Engineer: The target is a haemophore haem-binding domain-containing protein from Nocardia, possibly just one domain of it, and the binder is an 83-residue minibinder.

Target: MRKTILVSAAFATVISGYTLVSASAASAADRAASCAEIVKISTKFNSDIDALNGDDPQYTAKLKTVYKGTSASFTDVAAKSDDGELKRTINTAADQMNRLSSESDEVFLKTPQDKNSEFMQALVKLDNACPTA

Starting design: NEEEEEEEVEEKLKKLKREVPFLYGIMMPYLNRLPKGKRYLIKEFVDELIKDYEEYKKKGELSKFAEKLLERLDKIEEKIKKE

How does it sit?

Analyst: Mainly on its second helix. Binder F22 rests against target S42, F45, F74 and L123, binder I26 against target F45, F119 and L123, and binder P29 against target I49, Y59 and L63. Binder K17 and Y24 make polar contacts with target D50, while L70, on the binder's fourth helix, meets target K115 and M120. These structures and all the binding effects are computed, so however plausible, they remain unmeasured.

Engineer: Could F22->S, A66->V and E71->D together give the binder a tighter hold?

Analyst: No, the predicted hold is looser, and the mutant has no reliable pose. Serine gives up the ring that sits among target F45, F74 and L123, whereas binder A66 and E71 only graze the target. That makes the lost ring a likely cause, though the three effects can't be separated.

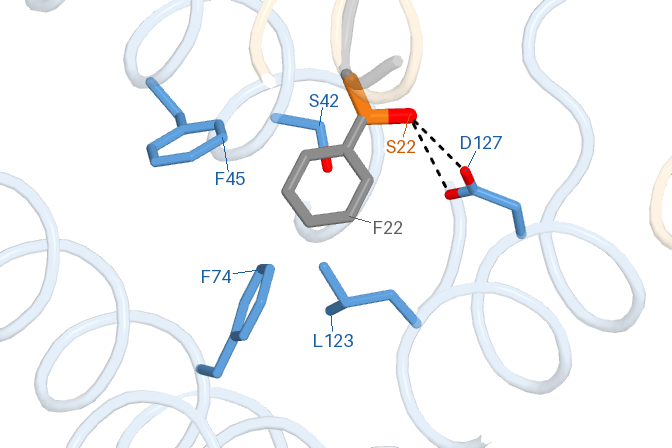
F22->S beside target S42, F45, F74, L123 and D127, with the old side chain gray, the new one orange and target residues blue. Each close-up shows one of several predicted models, with close polar atoms joined by dashes; the discussion ignores those that don't recur across predictions.

Engineer: True or false: relative to the running best, E71->K would favor binding.

Analyst: False; it is predicted to disfavor binding. E71, on the binder's fourth helix, brushes target K115. Lysine would put like charges together, which may explain why no clear pose emerges.

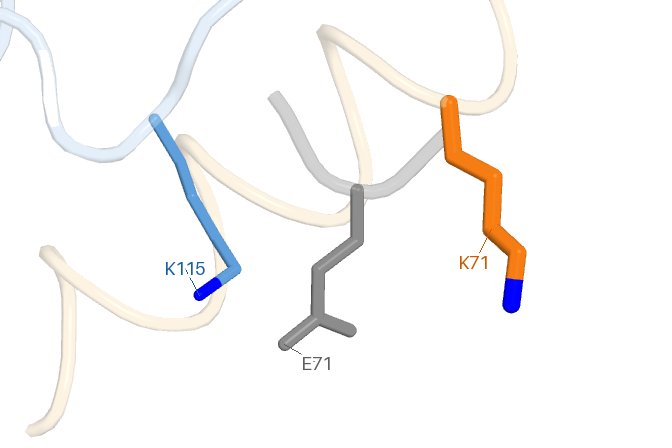
E71->K near target K115.

Engineer: Does E71->Y make this a better binder?

Analyst: No, a worse one in the model, again with uncertain placement. Tyrosine is neutral, so repulsion from target K115 can't be the whole story. Both single substitutions remove a negative charge, which may matter despite the faint contact.

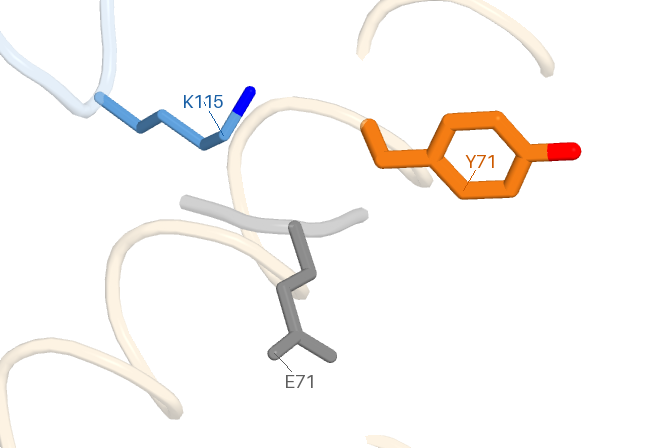
E71->Y near target K115.

Engineer: Could K17->F tighten the hold?

Analyst: No, the computed hold loosens. K17, on the binder's first helix, forms a salt bridge with target D50 and meets target N46 through both packing and a backbone hydrogen bond. The mutant has no dependable pose, plausibly because phenylalanine offers that polar patch no charge.

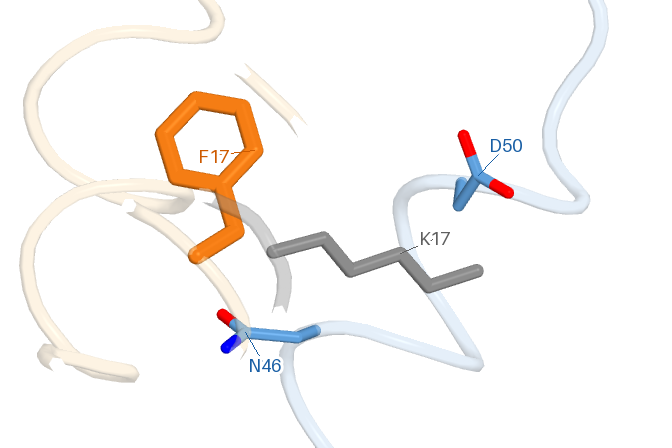
K17->F beside target N46 and D50.

Engineer: True or false: G25->F would favor binding.

Analyst: False; it is expected to disfavor binding strongly. G25, on the binder's second helix, lies just against target F45, N46 and I49. Having no side chain probably lets the helices approach closely, leaving no room for a ring. The mutant can't be placed reliably.

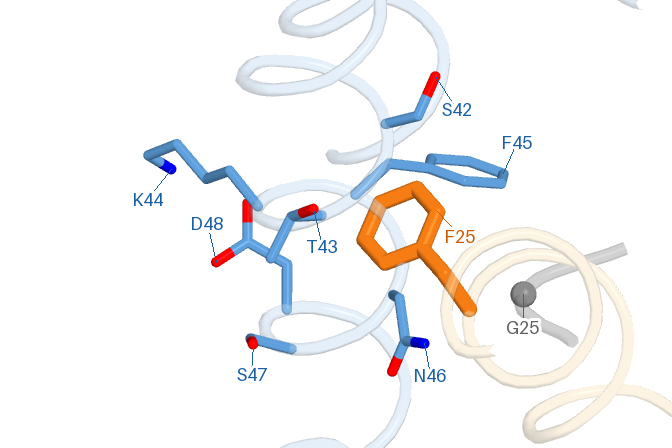
G25->F laid onto the earlier design's pose, beside target S42 through D48.

Engineer: Does K14->E make it a better binder?

Analyst: Yes, it is predicted to, and this mutant becomes the running best. Neither lysine nor glutamate at this first-helix position keeps a lasting contact with the target, so contacts don't explain the gain. The charge reversal might act within the binder itself.

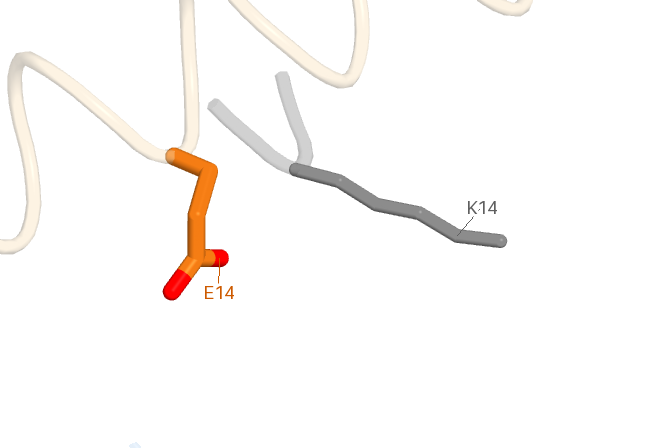
K14->E, with no target residue close enough to draw.

Engineer: Could adding R18->Q, P21->F and P29->F give a tighter hold?

Analyst: No, the modelled hold is far looser, with no settled pose. In the running best, binder R18 hydrogen-bonds through the backbone to target T132. Binder P21 sits against target S42 and makes a backbone bond to N46, while binder P29 nestles among target I49, Y59 and L63. Large rings in place of compact prolines could crowd the interface or reshape the helix, but no substitution is isolated.

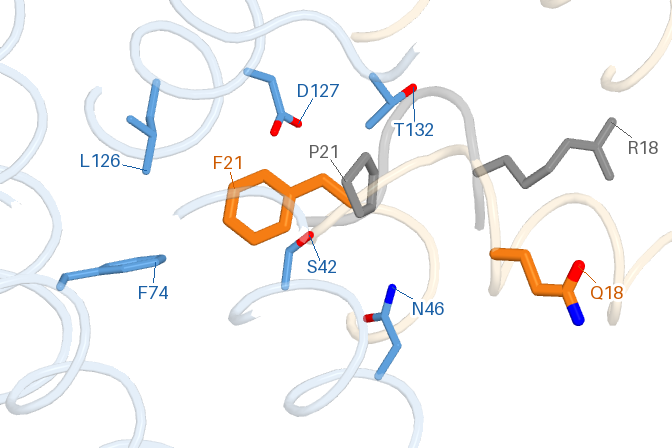
P21->F and R18->Q with target S42, N46, F74, L126, D127 and T132.

Engineer: True or false: E19->T, V20->Y and G25->D together would favor binding.

Analyst: False; the prediction is much weaker binding and no clear pose. All three binder residues make only glancing contact: E19 with target T132, V20 with target D127, and G25 with target F45, N46 and I49. The result fits a lack of room at position 25, though the other substitutions may contribute.

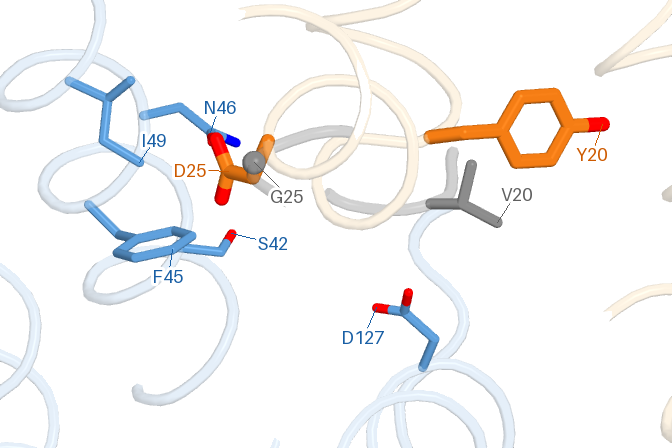
G25->D and V20->Y laid onto the earlier design's pose, near target S42, F45, N46, I49 and D127.

Engineer: Does L23->A make a better binder?

Analyst: No, a worse one by prediction, and its placement is uncertain. L23, on the binder's second helix, makes a backbone hydrogen bond to target D127. Alanine could make that too, so the bond alone doesn't explain the loss. Leucine's side chain may help hold the helix in position.

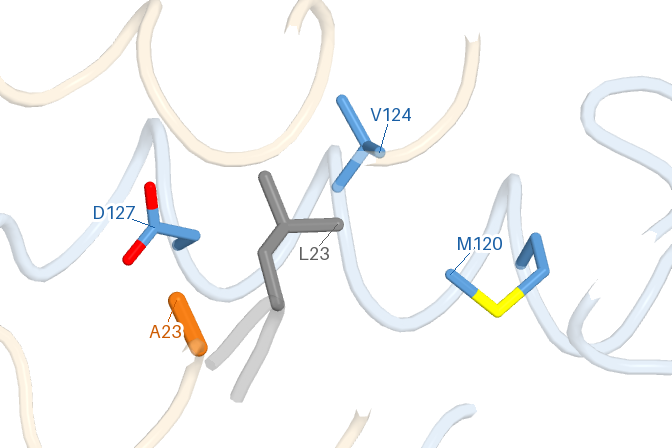
L23->A near target M120, V124 and D127.

Engineer: Could V20->I tighten the hold?

Analyst: No, a looser hold is expected. V20, in the loop before the binder's second helix, skims target D127, whereas isoleucine keeps no consistent target contact. Binder P29 also loses its packing against target Y59, suggesting that the extra bulk shifts the helix.

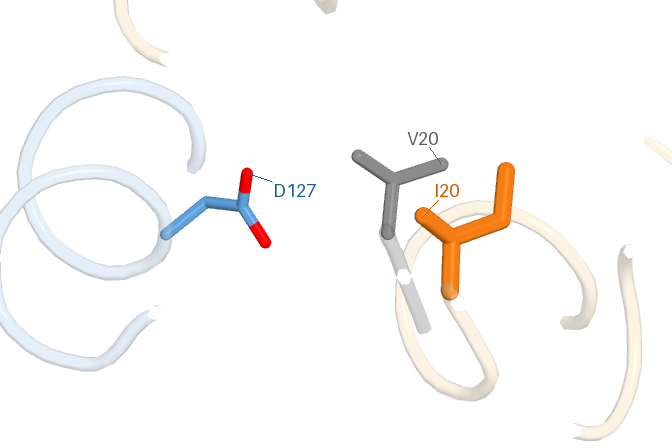
V20->I near target D127.

Engineer: True or false: F22->W would favor binding.

Analyst: False; it strongly disfavors predicted binding, leaving no trustworthy pose. In the running best, binder F22 is surrounded by target I38, S42, F45, F74, L123, L126 and D127, and makes a backbone bond to D127. Tryptophan is probably too large. Together with the serine-containing mutant, this suggests a pocket sized for phenylalanine.

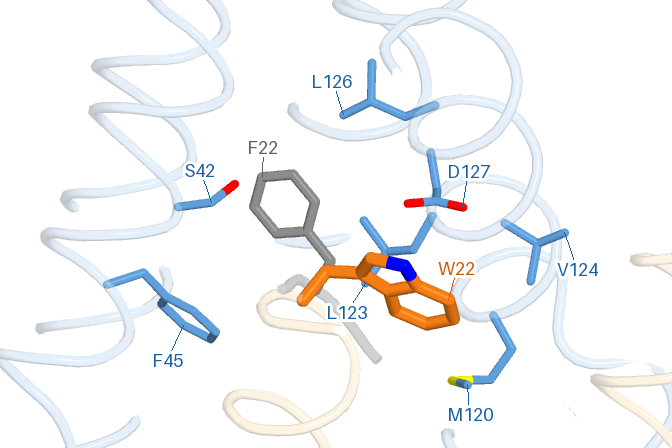
F22->W among target S42, F45, M120, L123, V124, L126 and D127.

Engineer: Does L70->E make a better binder?

Analyst: No, a far worse one in the model, without a dependable pose. Binder L70 lies against target Q113, K115 and M120. Glutamate might seem a good partner for that lysine, but leucine probably covers the methionine and the nonpolar stems of the others, where burying a charge would be costly.

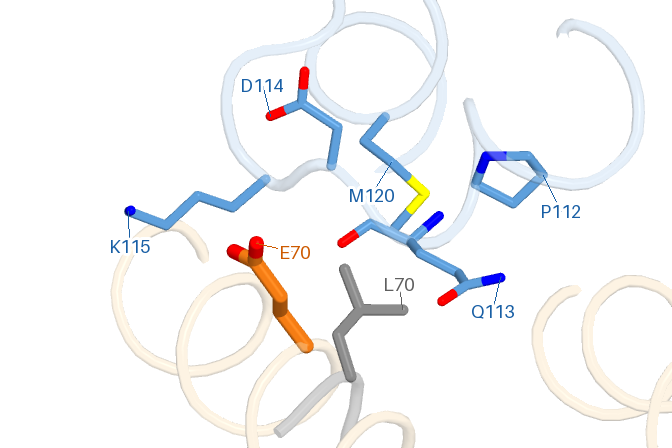
L70->E beside target P112, Q113, D114, K115 and M120.

Engineer: Could I26->Q give a tighter hold?

Analyst: No, the predicted hold is looser. I26, on the binder's second helix, presses into target F119, M120 and L123. The mutant's pose is unresolved, but a polar amide would probably give up water there with little to bond to in return.

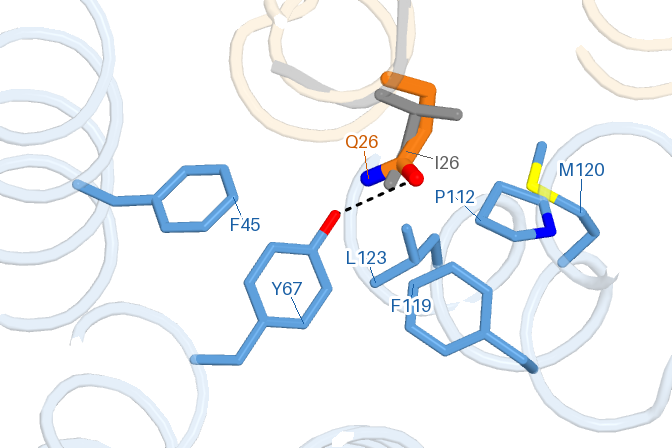
I26->Q among target F45, Y67, P112, F119, M120 and L123.

Engineer: True or false: N32->Q would favor binding.

Analyst: True, as predicted, so it joins K14->E in the running best. N32, on the binder's second helix, only just reaches target I49 and Y59. Glutamine, one carbon longer, hydrogen-bonds to the backbone of target I49 and L52, and both bonds to and leans against target Y59. Binder Y24 gains packing with target D50, although binder F22 loses its contact with target F45. The added reach is the likely benefit.

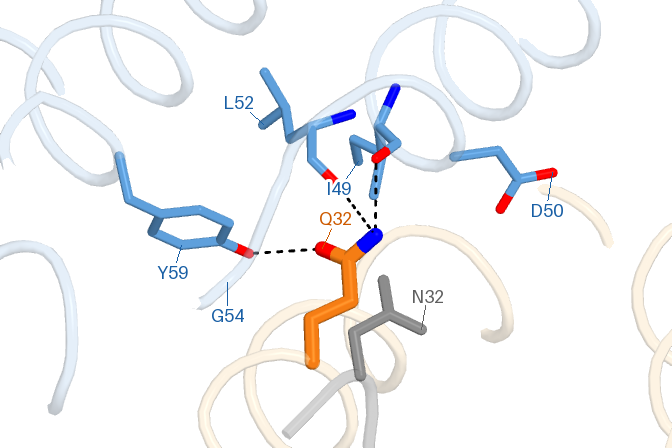
N32->Q beside target I49, D50, L52, G54 and Y59.

Engineer: Does L70->Q improve this binder?

Analyst: No, it is computed to be far worse, with no clear pose. Binder L70 now rests on target Q113 and K115. Since neutral glutamine fares badly as glutamate does, the trouble seems to be losing a hydrophobic side chain, beyond any effect of charge.

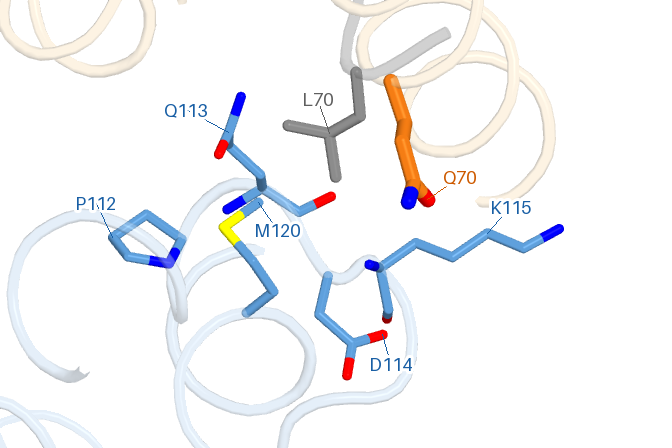
L70->Q laid onto the earlier design's pose, beside target P112, Q113, D114, K115 and M120.

Engineer: Could K17->F tighten the hold now that E14 and Q32 are present?

Analyst: No, the expected hold is far looser, and the pose is again uncertain. In the running best, binder K17 still lies against target N46 and pairs with target D50. Losses in both backgrounds support the idea that this salt bridge matters.

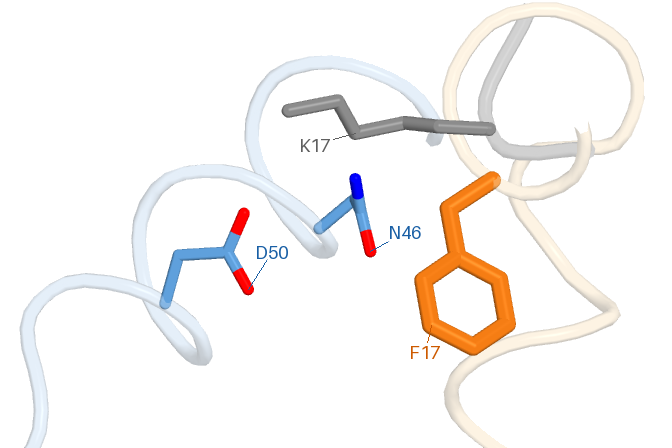
K17->F next to target N46 and D50.

Engineer: True or false: L23->I, M28->K and Y30->H together would favor binding.

Analyst: False; they are predicted to disfavor it heavily, with no reliable placement. On the binder's second helix, L23 grazes target M120 and M28 grazes target I49. Binder Y30 rests on target Q113 and hydrogen-bonds to the backbone of target L109. The shorter histidine might miss that bond, but any of the three could be responsible.

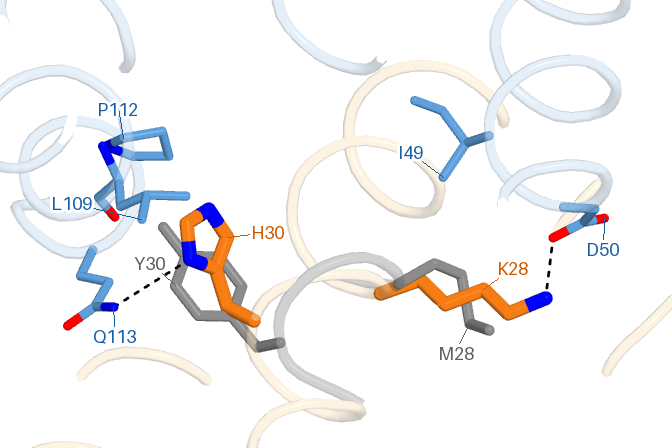
Y30->H and M28->K with target I49, D50, L109, P112 and Q113.

Engineer: Do R33->M, L70->I and D74->K make a better binder?

Analyst: Yes, a far better one by prediction, and all three are carried forward. Binder M33 keeps arginine's contact with target Y59 but drops the one with L109. Binder I70 stays hydrophobic and reaches target M120 as well as Q113 and K115. Binder K74 lies against target Q113, which aspartate only brushes.

Elsewhere, binder V20 settles against target D127, and binder F22 regains its packing with target F45 and its backbone bond to D127. Binder P21 loses contact with target T132, and binder Q32 loses its bond to target L52. Better packing may explain the gain, but no single substitution can take the credit.

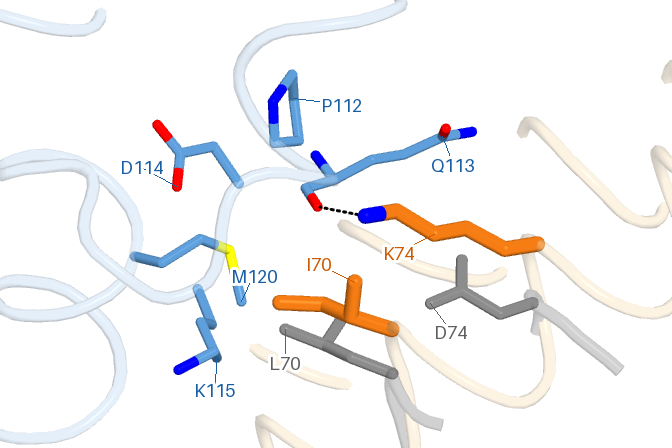
L70->I and D74->K beside target P112, Q113, D114, K115 and M120.

Engineer: Which design is best overall?

Analyst: That mutant, carrying K14->E, N32->Q, R33->M, L70->I and D74->K. It is predicted to bind far better than the start, with a well-defined modelled interface.

Final design: NEEEEEEEVEEKLEKLKREVPFLYGIMMPYLQMLPKGKRYLIKEFVDELIKDYEEYKKKGELSKFAEKLIERLKKIEEKIKKE

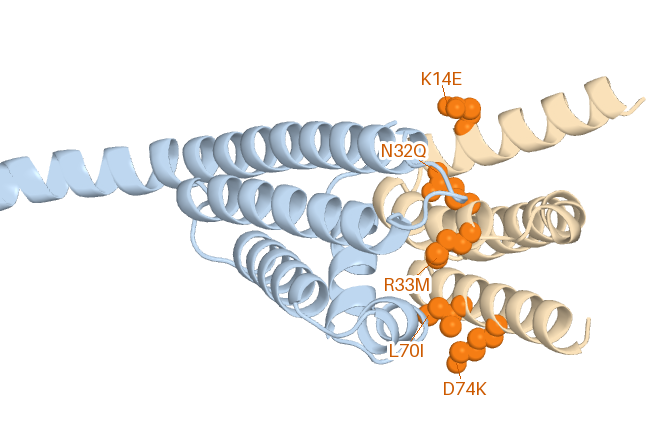
The whole final complex, with the target pale blue, the binder pale orange and side chains that differ from the start as orange spheres.

Engineer: So what does this target want from a binder?

Analyst: The predictions favor a closely fitted helix with a hydrophobic center. That means phenylalanine at binder position 22 in the pocket around target F45, F74 and L123, isoleucine at 26 against target F119, M120 and L123, and glycine at 25, where space looks tight. At binder position 70, they favor leucine or isoleucine against target Q113, K115 and M120.

Around that center, they favor lysine at binder position 17 to pair with target D50, and glutamine at 32 to reach target Y59 and the backbone of I49. Binder V20, L23 and E71 are worth keeping, and E14 helps for reasons the contacts don't show. Support for binder P21, P29, Y30, M33 and K74 is less direct, since those positions change only in groups.

The things to avoid are extra bulk at binder positions 20, 22 and 25, polar side chains at 26 and 70, and loss of the charge at 17. A residue that hardly touches this target is not necessarily free to change.